Variants of a minibinder against a CBS domain-containing protein

The target is a CBS domain-containing protein from Methanococcales.

Target sequence, possibly a single domain of the protein: MIVKEVMNENFLNVSPSDIVGEVVQSLYKNKKSYAPVIEDGELVGWVNALDLLTGCKHVKAEEAMLFLDEIKIINPNDELTDELISEIIENEVFAYPVVENDKIIGTLSSFDILKKLTFK

Starting binder sequence: SMTREEKKREARREYIELIIEVFKSAVEELENLLAAVEANGAKNISPEILQKFYQALARIKANIAALKAEIA

Backbone model:
């Protein structure tokens, strides 16, 4: 299996200027615990509910996000090895951005993987 | 009327409660998926990977419990 066969192309779009409290409401409404931070179609950061907890709900997403050097970025043609699957499951954010040609094209979560393994 | 300090404290509590609901939603989804895997005999997943999913579920539940205790 390769990443693009499993990834979710319908991900939330968070702006760096979005207010954290509203981001958390969007996460809840969409049943997500994570989202890419995107500016002009480019991935600039990553938010997850656990990290947002330690901050203030009145700050901008750019003040609470993980930066690109703090996260793993996945290629859509990467193989879903047991090692990669284990890393995603053990990561506190439970998901990674999938990027091709400097553009985010999806997200890959432990839930996406488990769903694929359930339904073959 | 509420003071500025009381408004901040209540806003923080409401924020933490919302984050707890995000994690509860994740627990429910993970439990449903794991139940489906077990019903199908777990044939497409190694025992090691399946165990890691159960460990992740336990971690999320522990986080929820800690957050609930914080705002109790």
């Amino acid at each position: 299996m390769i990443v693009k066969e499993v990834m979710n192309e319908n991900f939330l779009n968070v702006s760096p200027s979005d207010i954290v409290g509203e981001v958390v409401q969007s996460l809840y409404k969409n049943k997500k615990s994570y989202a890419p931070v995107i500016e002009d179609g480019e991935l600039v950061g990553w938010v997850n509910a656990l990290d947002l907890l330690t901050g203030c709900k009145h700050v901008k997403a750019e003040e609470a996000m993980l930066f690109l050097d703090e996260i793993k970025i996945i290629n859509p043609n990467d193989e879903l090895t047991d090692e990669l699957i284990s890393e995603i499951i053990e990561n506190e954010v439970f998901a990674y951005p999938v990027v091709e040609n400097d553009k985010i094209i999806g997200t890959l979560s432990s839930f996406d993987i488990l769903k694929k393994l359930t339904f073959k | 009327s509420m003071t500025r300090e009381e408004k901040k404290r209540e806003a923080r509590r409401e924020y933490i409660e919302l984050i707890i609901e995000v994690f509860k939603s994740a627990v429910e989804e993970l439990e449903n998926l794991l139940a489906a895997v077990e019903a199908n005999g777990a044939k497409n997943i190694s025992p090691e990977i399946l165990q890691k999913f159960y460990q992740a579920l336990a971690r999320i539940k522990a986080n929820i419990a800690a957050l609930k205790a914080e705002i109790a």

All structures and effects described here come from computational prediction, not measurement, and real binding may differ.

1. Q: What does A36I/L67I, with one mutation in each binder helix, do to the starting design?

A: Predicted affinity is about the same, so the start remains the incumbent, the best design so far. Binder A36 only grazes target T118, whereas the larger isoleucine rests against both T118 and F119. Position 67 meets target L53 with either side chain. Binder L33 and V37 lose contact with target F111 and L114, respectively, which may offset the added packing.

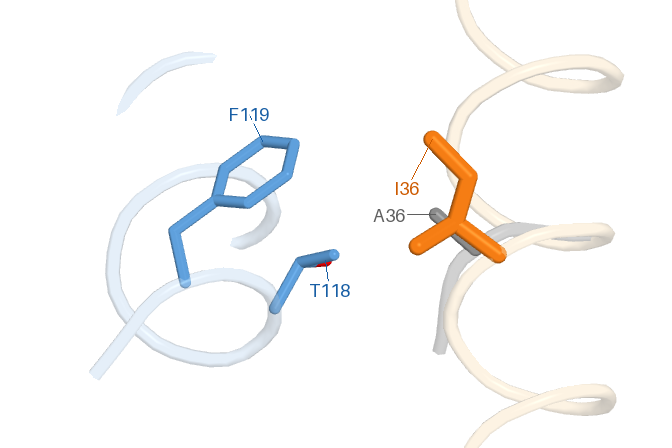
A36I beside target T118 and F119, with the old side chain in gray, the new one in orange and target residues in blue. Throughout, dashed lines are the polar contacts of just the one model drawn; the text follows the consensus of the predictions, so the two can differ.

2. Q: How does the binder fare with L34D/N40D, both in helix 1?

A: It is predicted to bind far more weakly, and the pair is dropped. Binder L34 lies against target L114, but aspartate there finds no stable partner. Position 40 merely trades a light touch on target T118 for one on F119. Replacing a hydrophobic contact with a charge that is costly to bury is the likely problem, although neither mutation is tested alone.

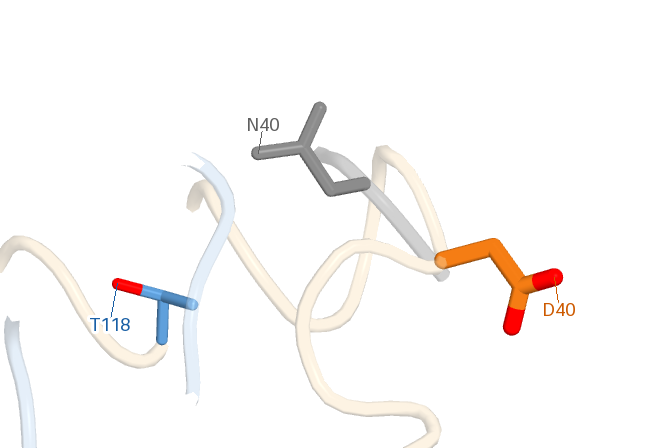
N40D shown with target T118.

3. Q: What follows from V22D/K43E, in helix 1 and the connecting loop?

A: The predicted effect is strongly negative, and the incumbent stays. Binder V22 sits among target L27, Y28 and S33, while binder K43 has no consistent contact. The variant cannot be placed reliably on the target, so its contacts are unknown. A carboxylate in the largely nonpolar site of the valine is a plausible cause, but K43E may contribute.

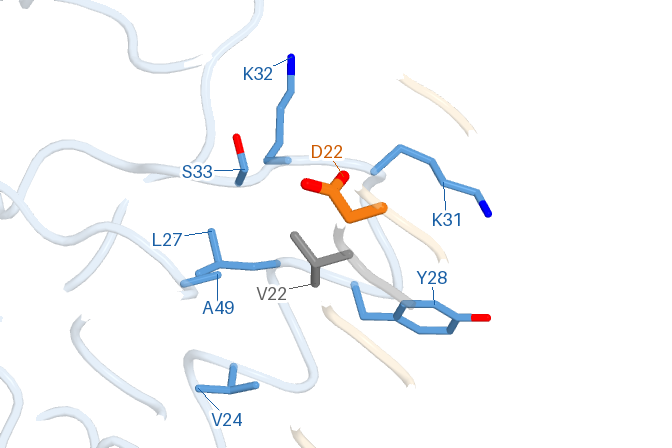
The site of V22D, with target V24, L27, Y28, K31, K32, S33 and A49.

4. Q: What is the effect of L33F in helix 1?

A: This mutation is expected to reduce affinity and is not kept. The leucine fits against target F111, L114 and K115, while phenylalanine retains only L114 and K115. The rigid ring may suit this space less well. Losing F111 is probably not the whole explanation, since that contact also disappears in step 1 without a net penalty.

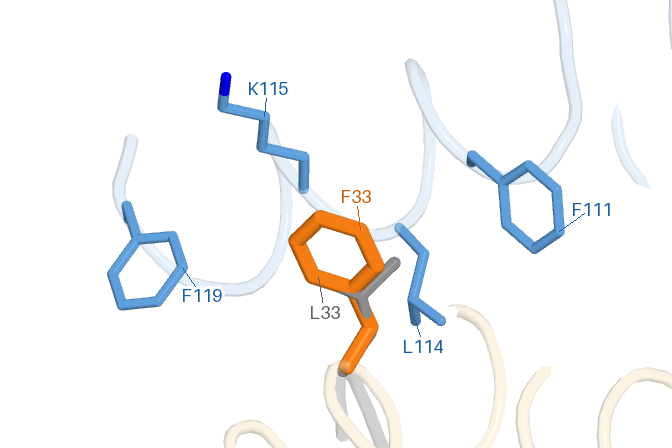
L33F among target F111, L114, K115 and F119.

5. Q: How does A56E, in helix 2, compare with the incumbent?

A: The variant is predicted to bind far more tightly and becomes the new incumbent. The alanine touches target F94. Glutamate instead lies along target I89 and forms a hydrogen bond with S110. As the only mutation, it accounts for the gain, probably because its longer side chain offers a nonpolar stem for packing and a polar tip that can reach the serine.

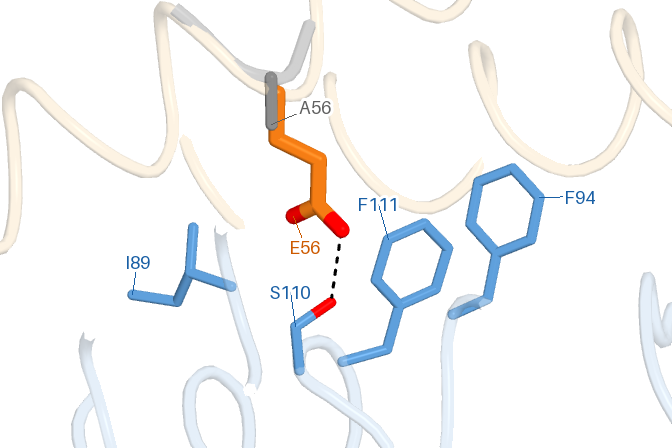
A56E with target I89, F94, S110 and F111.

6. Q: With E56 in place, what does K8E/N63R do?

A: The design ranks about level with the incumbent, and neither mutation is carried forward. Binder position 8, in helix 1, has no lasting target contact in either form. In helix 2, N63 skims target L50, while arginine packs against it and makes a salt bridge to target E92. The cost of ordering and partly desolvating a flexible charged side chain may cancel that attraction.

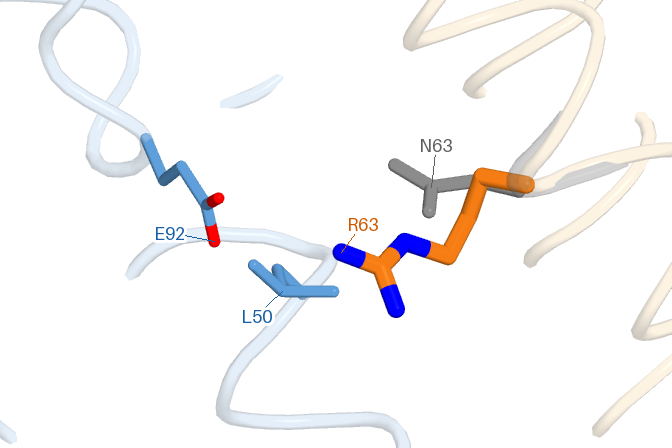
N63R near target L50 and E92.

7. Q: Where does I19M/N44L, changing helix 1 and the loop, rank?

A: It ranks lower and is set aside. Methionine keeps the isoleucine's contacts with target V24 and L53 and adds A49 and L52. In the loop, binder N44 hydrogen bonds to the backbone of target L117, whereas leucine, with no polar side-chain group, hardly reaches that residue. The lost bond may outweigh the extra packing, though this step cannot separate the two mutations.

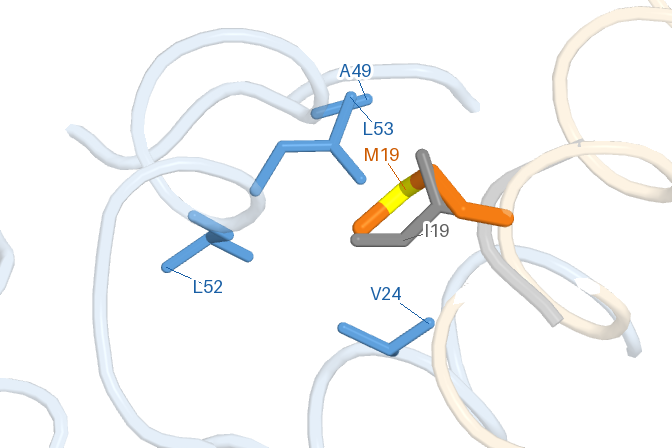
I19M with target V24, A49, L52 and L53.

8. Q: What happens with K52V in helix 2?

A: The change is expected to reduce affinity sharply, so lysine stays. Binder K52 runs past target S86 and I89 and ends in a salt bridge with E90. Valine keeps only the I89 contact, and new packing by binder I49 and F53 does not compensate. Both reach and positive charge appear to matter here, and valine's low helix propensity could add to the cost.

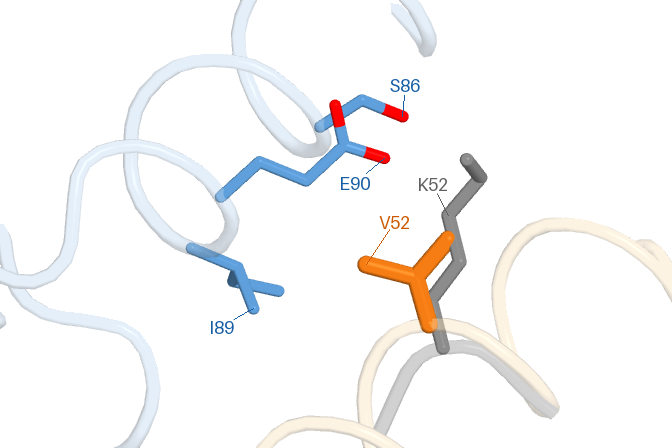
K52V facing target S86, I89 and E90.

9. Q: How does the design respond to Y15L in helix 1?

A: No clear change in affinity is expected, and the incumbent holds. The tyrosine contacts target V20, V24, L52 and K57 and hydrogen bonds to the L52 backbone. Leucine gives up that bond and exchanges L52 for L53, while binder E14 gains a salt bridge to target K57. A smaller hydrophobic residue seems adequate when its neighbors adjust.

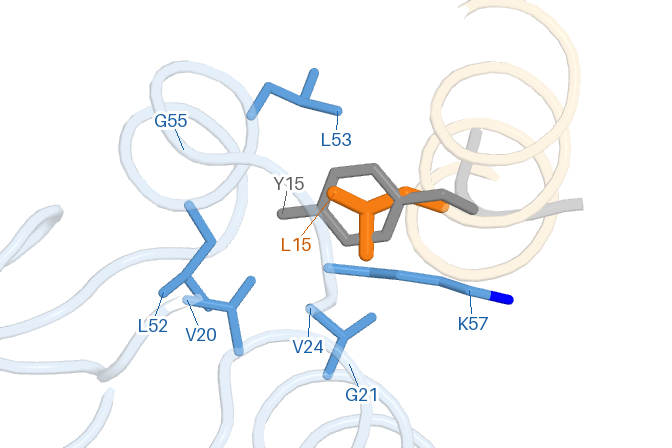
Y15L surrounded by target V20, G21, V24, L52, L53, G55 and K57.

10. Q: What does I16L, at the next position along, do?

A: The predicted effect is neutral, and isoleucine is retained. Both isomers make only glancing contact with target L53, which suggests that their branching matters little to the interface. Nearby shifts, including a new contact between binder Y15 and target C56 and a lost one between binder L18 and target Y28, bring no net difference.

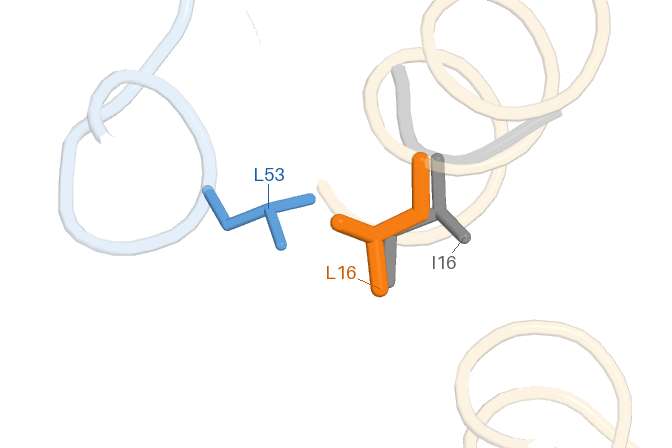
I16L next to target L53.

11. Q: What comes of A36M in helix 1?

A: This variant is predicted to bind about as tightly as the incumbent and is not adopted. Alanine sits just within reach of target T118 and F119, and methionine settles more fully against T118. Together with step 1, this suggests that extra hydrophobic bulk at this edge of the interface earns little.

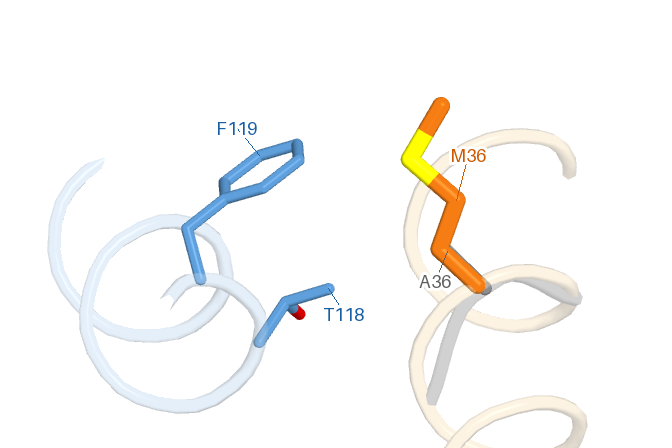
A36M alongside target T118 and F119.

12. Q: How does A11T/R12P, early in helix 1, affect the ranking?

A: The ranking hardly moves, and the incumbent is unchanged. Beforehand, binder R12 hydrogen bonds to the backbone of target L53, and binder A11 brushes target K57. Afterward the roles are swapped, with threonine bonding to that backbone and proline resting on K57. This exchange may explain why the pair is tolerated, even though proline usually disturbs a helix.

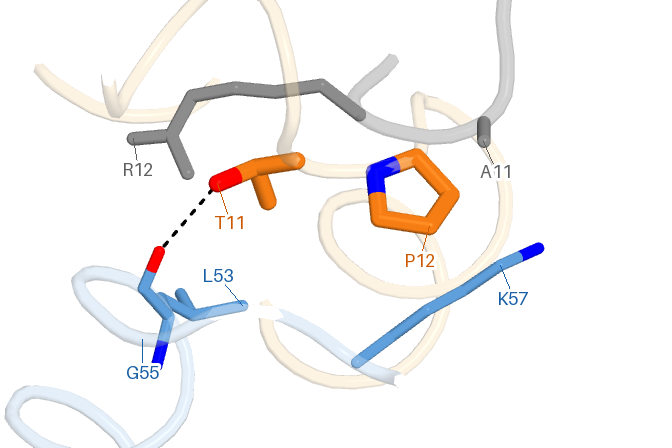
A11T and R12P with target L53, G55 and K57.

13. Q: What is the result of Y15E/I19K, a turn apart in helix 1?

A: Expected affinity stays roughly where it was, and the pair is not taken up. Binder Y15 and I19 originally cover the target patch formed by V20, V24, L52 and L53. In a shifted pose, both new residues lie against target L53 and T54, and the lysine also touches L50 and hydrogen bonds to T54. Binder L18 leaves target V24, Q25 and Y28 for L53. The charges seem to be accommodated by rearrangement, so this is weak evidence that the original site accepts them.

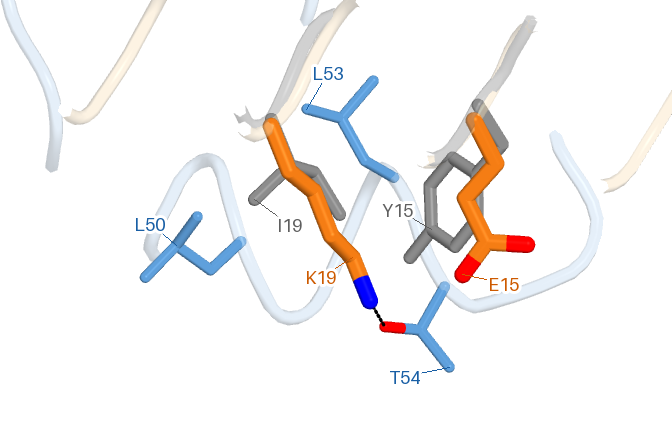
Y15E and I19K with target L50, L53 and T54, the old binder superimposed on the new pose.

14. Q: How does V37T/F53Y, with one mutation in each helix, fare?

A: The pair is expected to enhance affinity and joins E56 in a new incumbent. Binder V37 packs against target L114 and T118, whereas threonine hydrogen bonds to T118. Tyrosine preserves the phenylalanine's contacts with target I89, S110 and L114 and adds hydrogen bonds to the backbone of S110 and L114. Each mutation supplies a hydroxyl with little change in shape, a likely source of the gain, but neither can be credited alone.

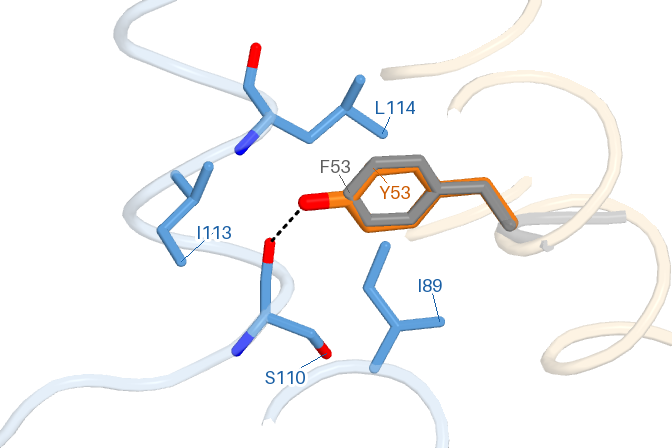
F53Y among target I89, S110, I113 and L114.

15. Q: On this incumbent, what does A11E/A26D in helix 1 do?

A: There is essentially no predicted effect, so both alanines remain. Glutamate at binder position 11 makes fuller contact with target K57. Aspartate at position 26 stays against target F111 and adds a hydrogen bond to S33. That bond may only repay the cost of stripping water from the carboxylate.

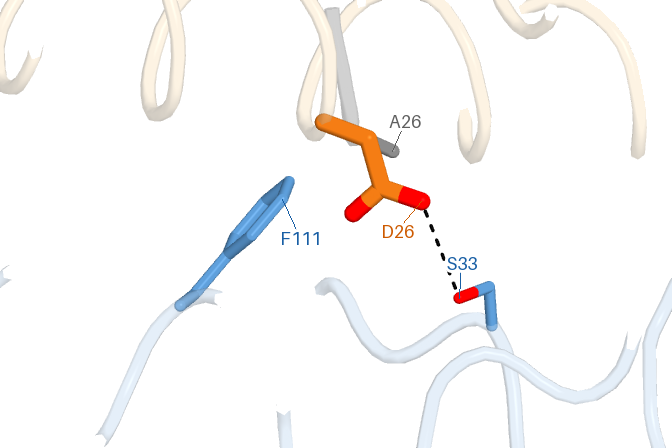
A26D with target S33 and F111.

16. Q: What is the outcome of Y53A in helix 2?

A: The variant is predicted to bind more weakly, and tyrosine is kept. Alanine still touches target L114 but loses the packing against I89 and S110, along with the backbone hydrogen bonds. Binder L33 and L34 also come away from target L114. The ring therefore appears both to fill its own site and to support the packing of helix 1.

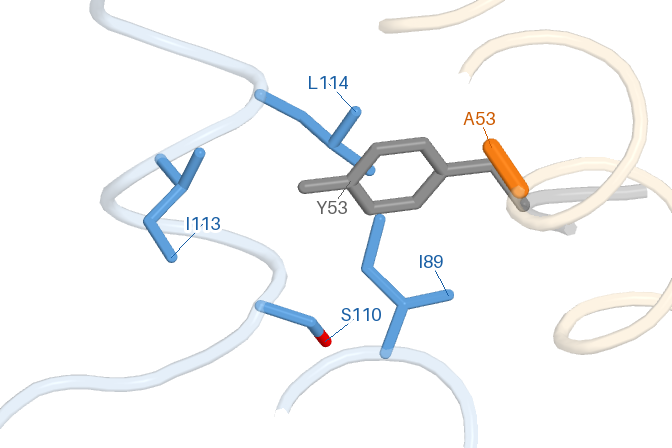
Y53A with target I89, S110, I113 and L114.

The best design overall is the incumbent from step 14, which carries V37T/F53Y/A56E and is predicted to bind far more tightly than the start.

Final binder sequence: SMTREEKKREARREYIELIIEVFKSAVEELENLLAATEANGAKNISPEILQKYYQELARIKANIAALKAEIA

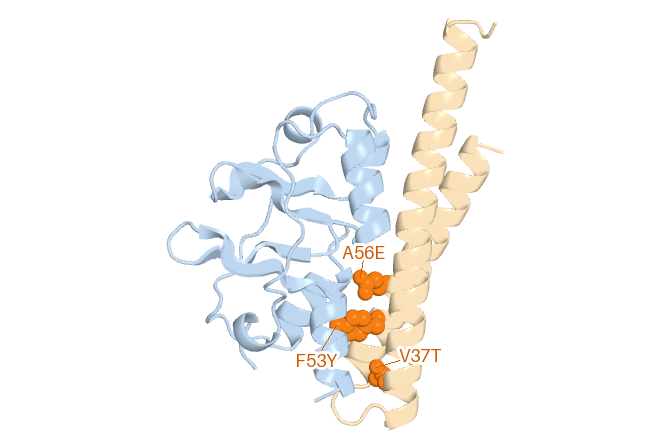
The final complex, with the target in pale blue, the binder in pale orange and the side chains of binder T37, Y53 and E56 as orange spheres.

Against this target, the predictions favor a hydrophobic helical face supported by well-placed polar groups. The clearest preferences lie in binder helix 2: glutamate at 56 to reach target S110, lysine at 52 to pair with target E90, and an aromatic ring at 53 against target I89, S110 and L114. Tyrosine is favored there when combined with threonine at binder position 37, which bonds to target T118.

In binder helix 1, the predictions favor leucine over phenylalanine at 33. Paired mutations also suggest keeping nonpolar side chains at 22, by target L27 and Y28, and at 34, by target L114, along with the loop asparagine at 44 that bonds to the backbone of target L117. Binder positions 8, 11, 12, 15, 16, 26, 36, 63 and 67 tolerate the substitutions tried without a predicted gain, even where new contacts appear. The changes to avoid are shortening the side chain at 52 or 53, enlarging it to a ring at 33 and, most likely, placing acidic residues at 22 or 34.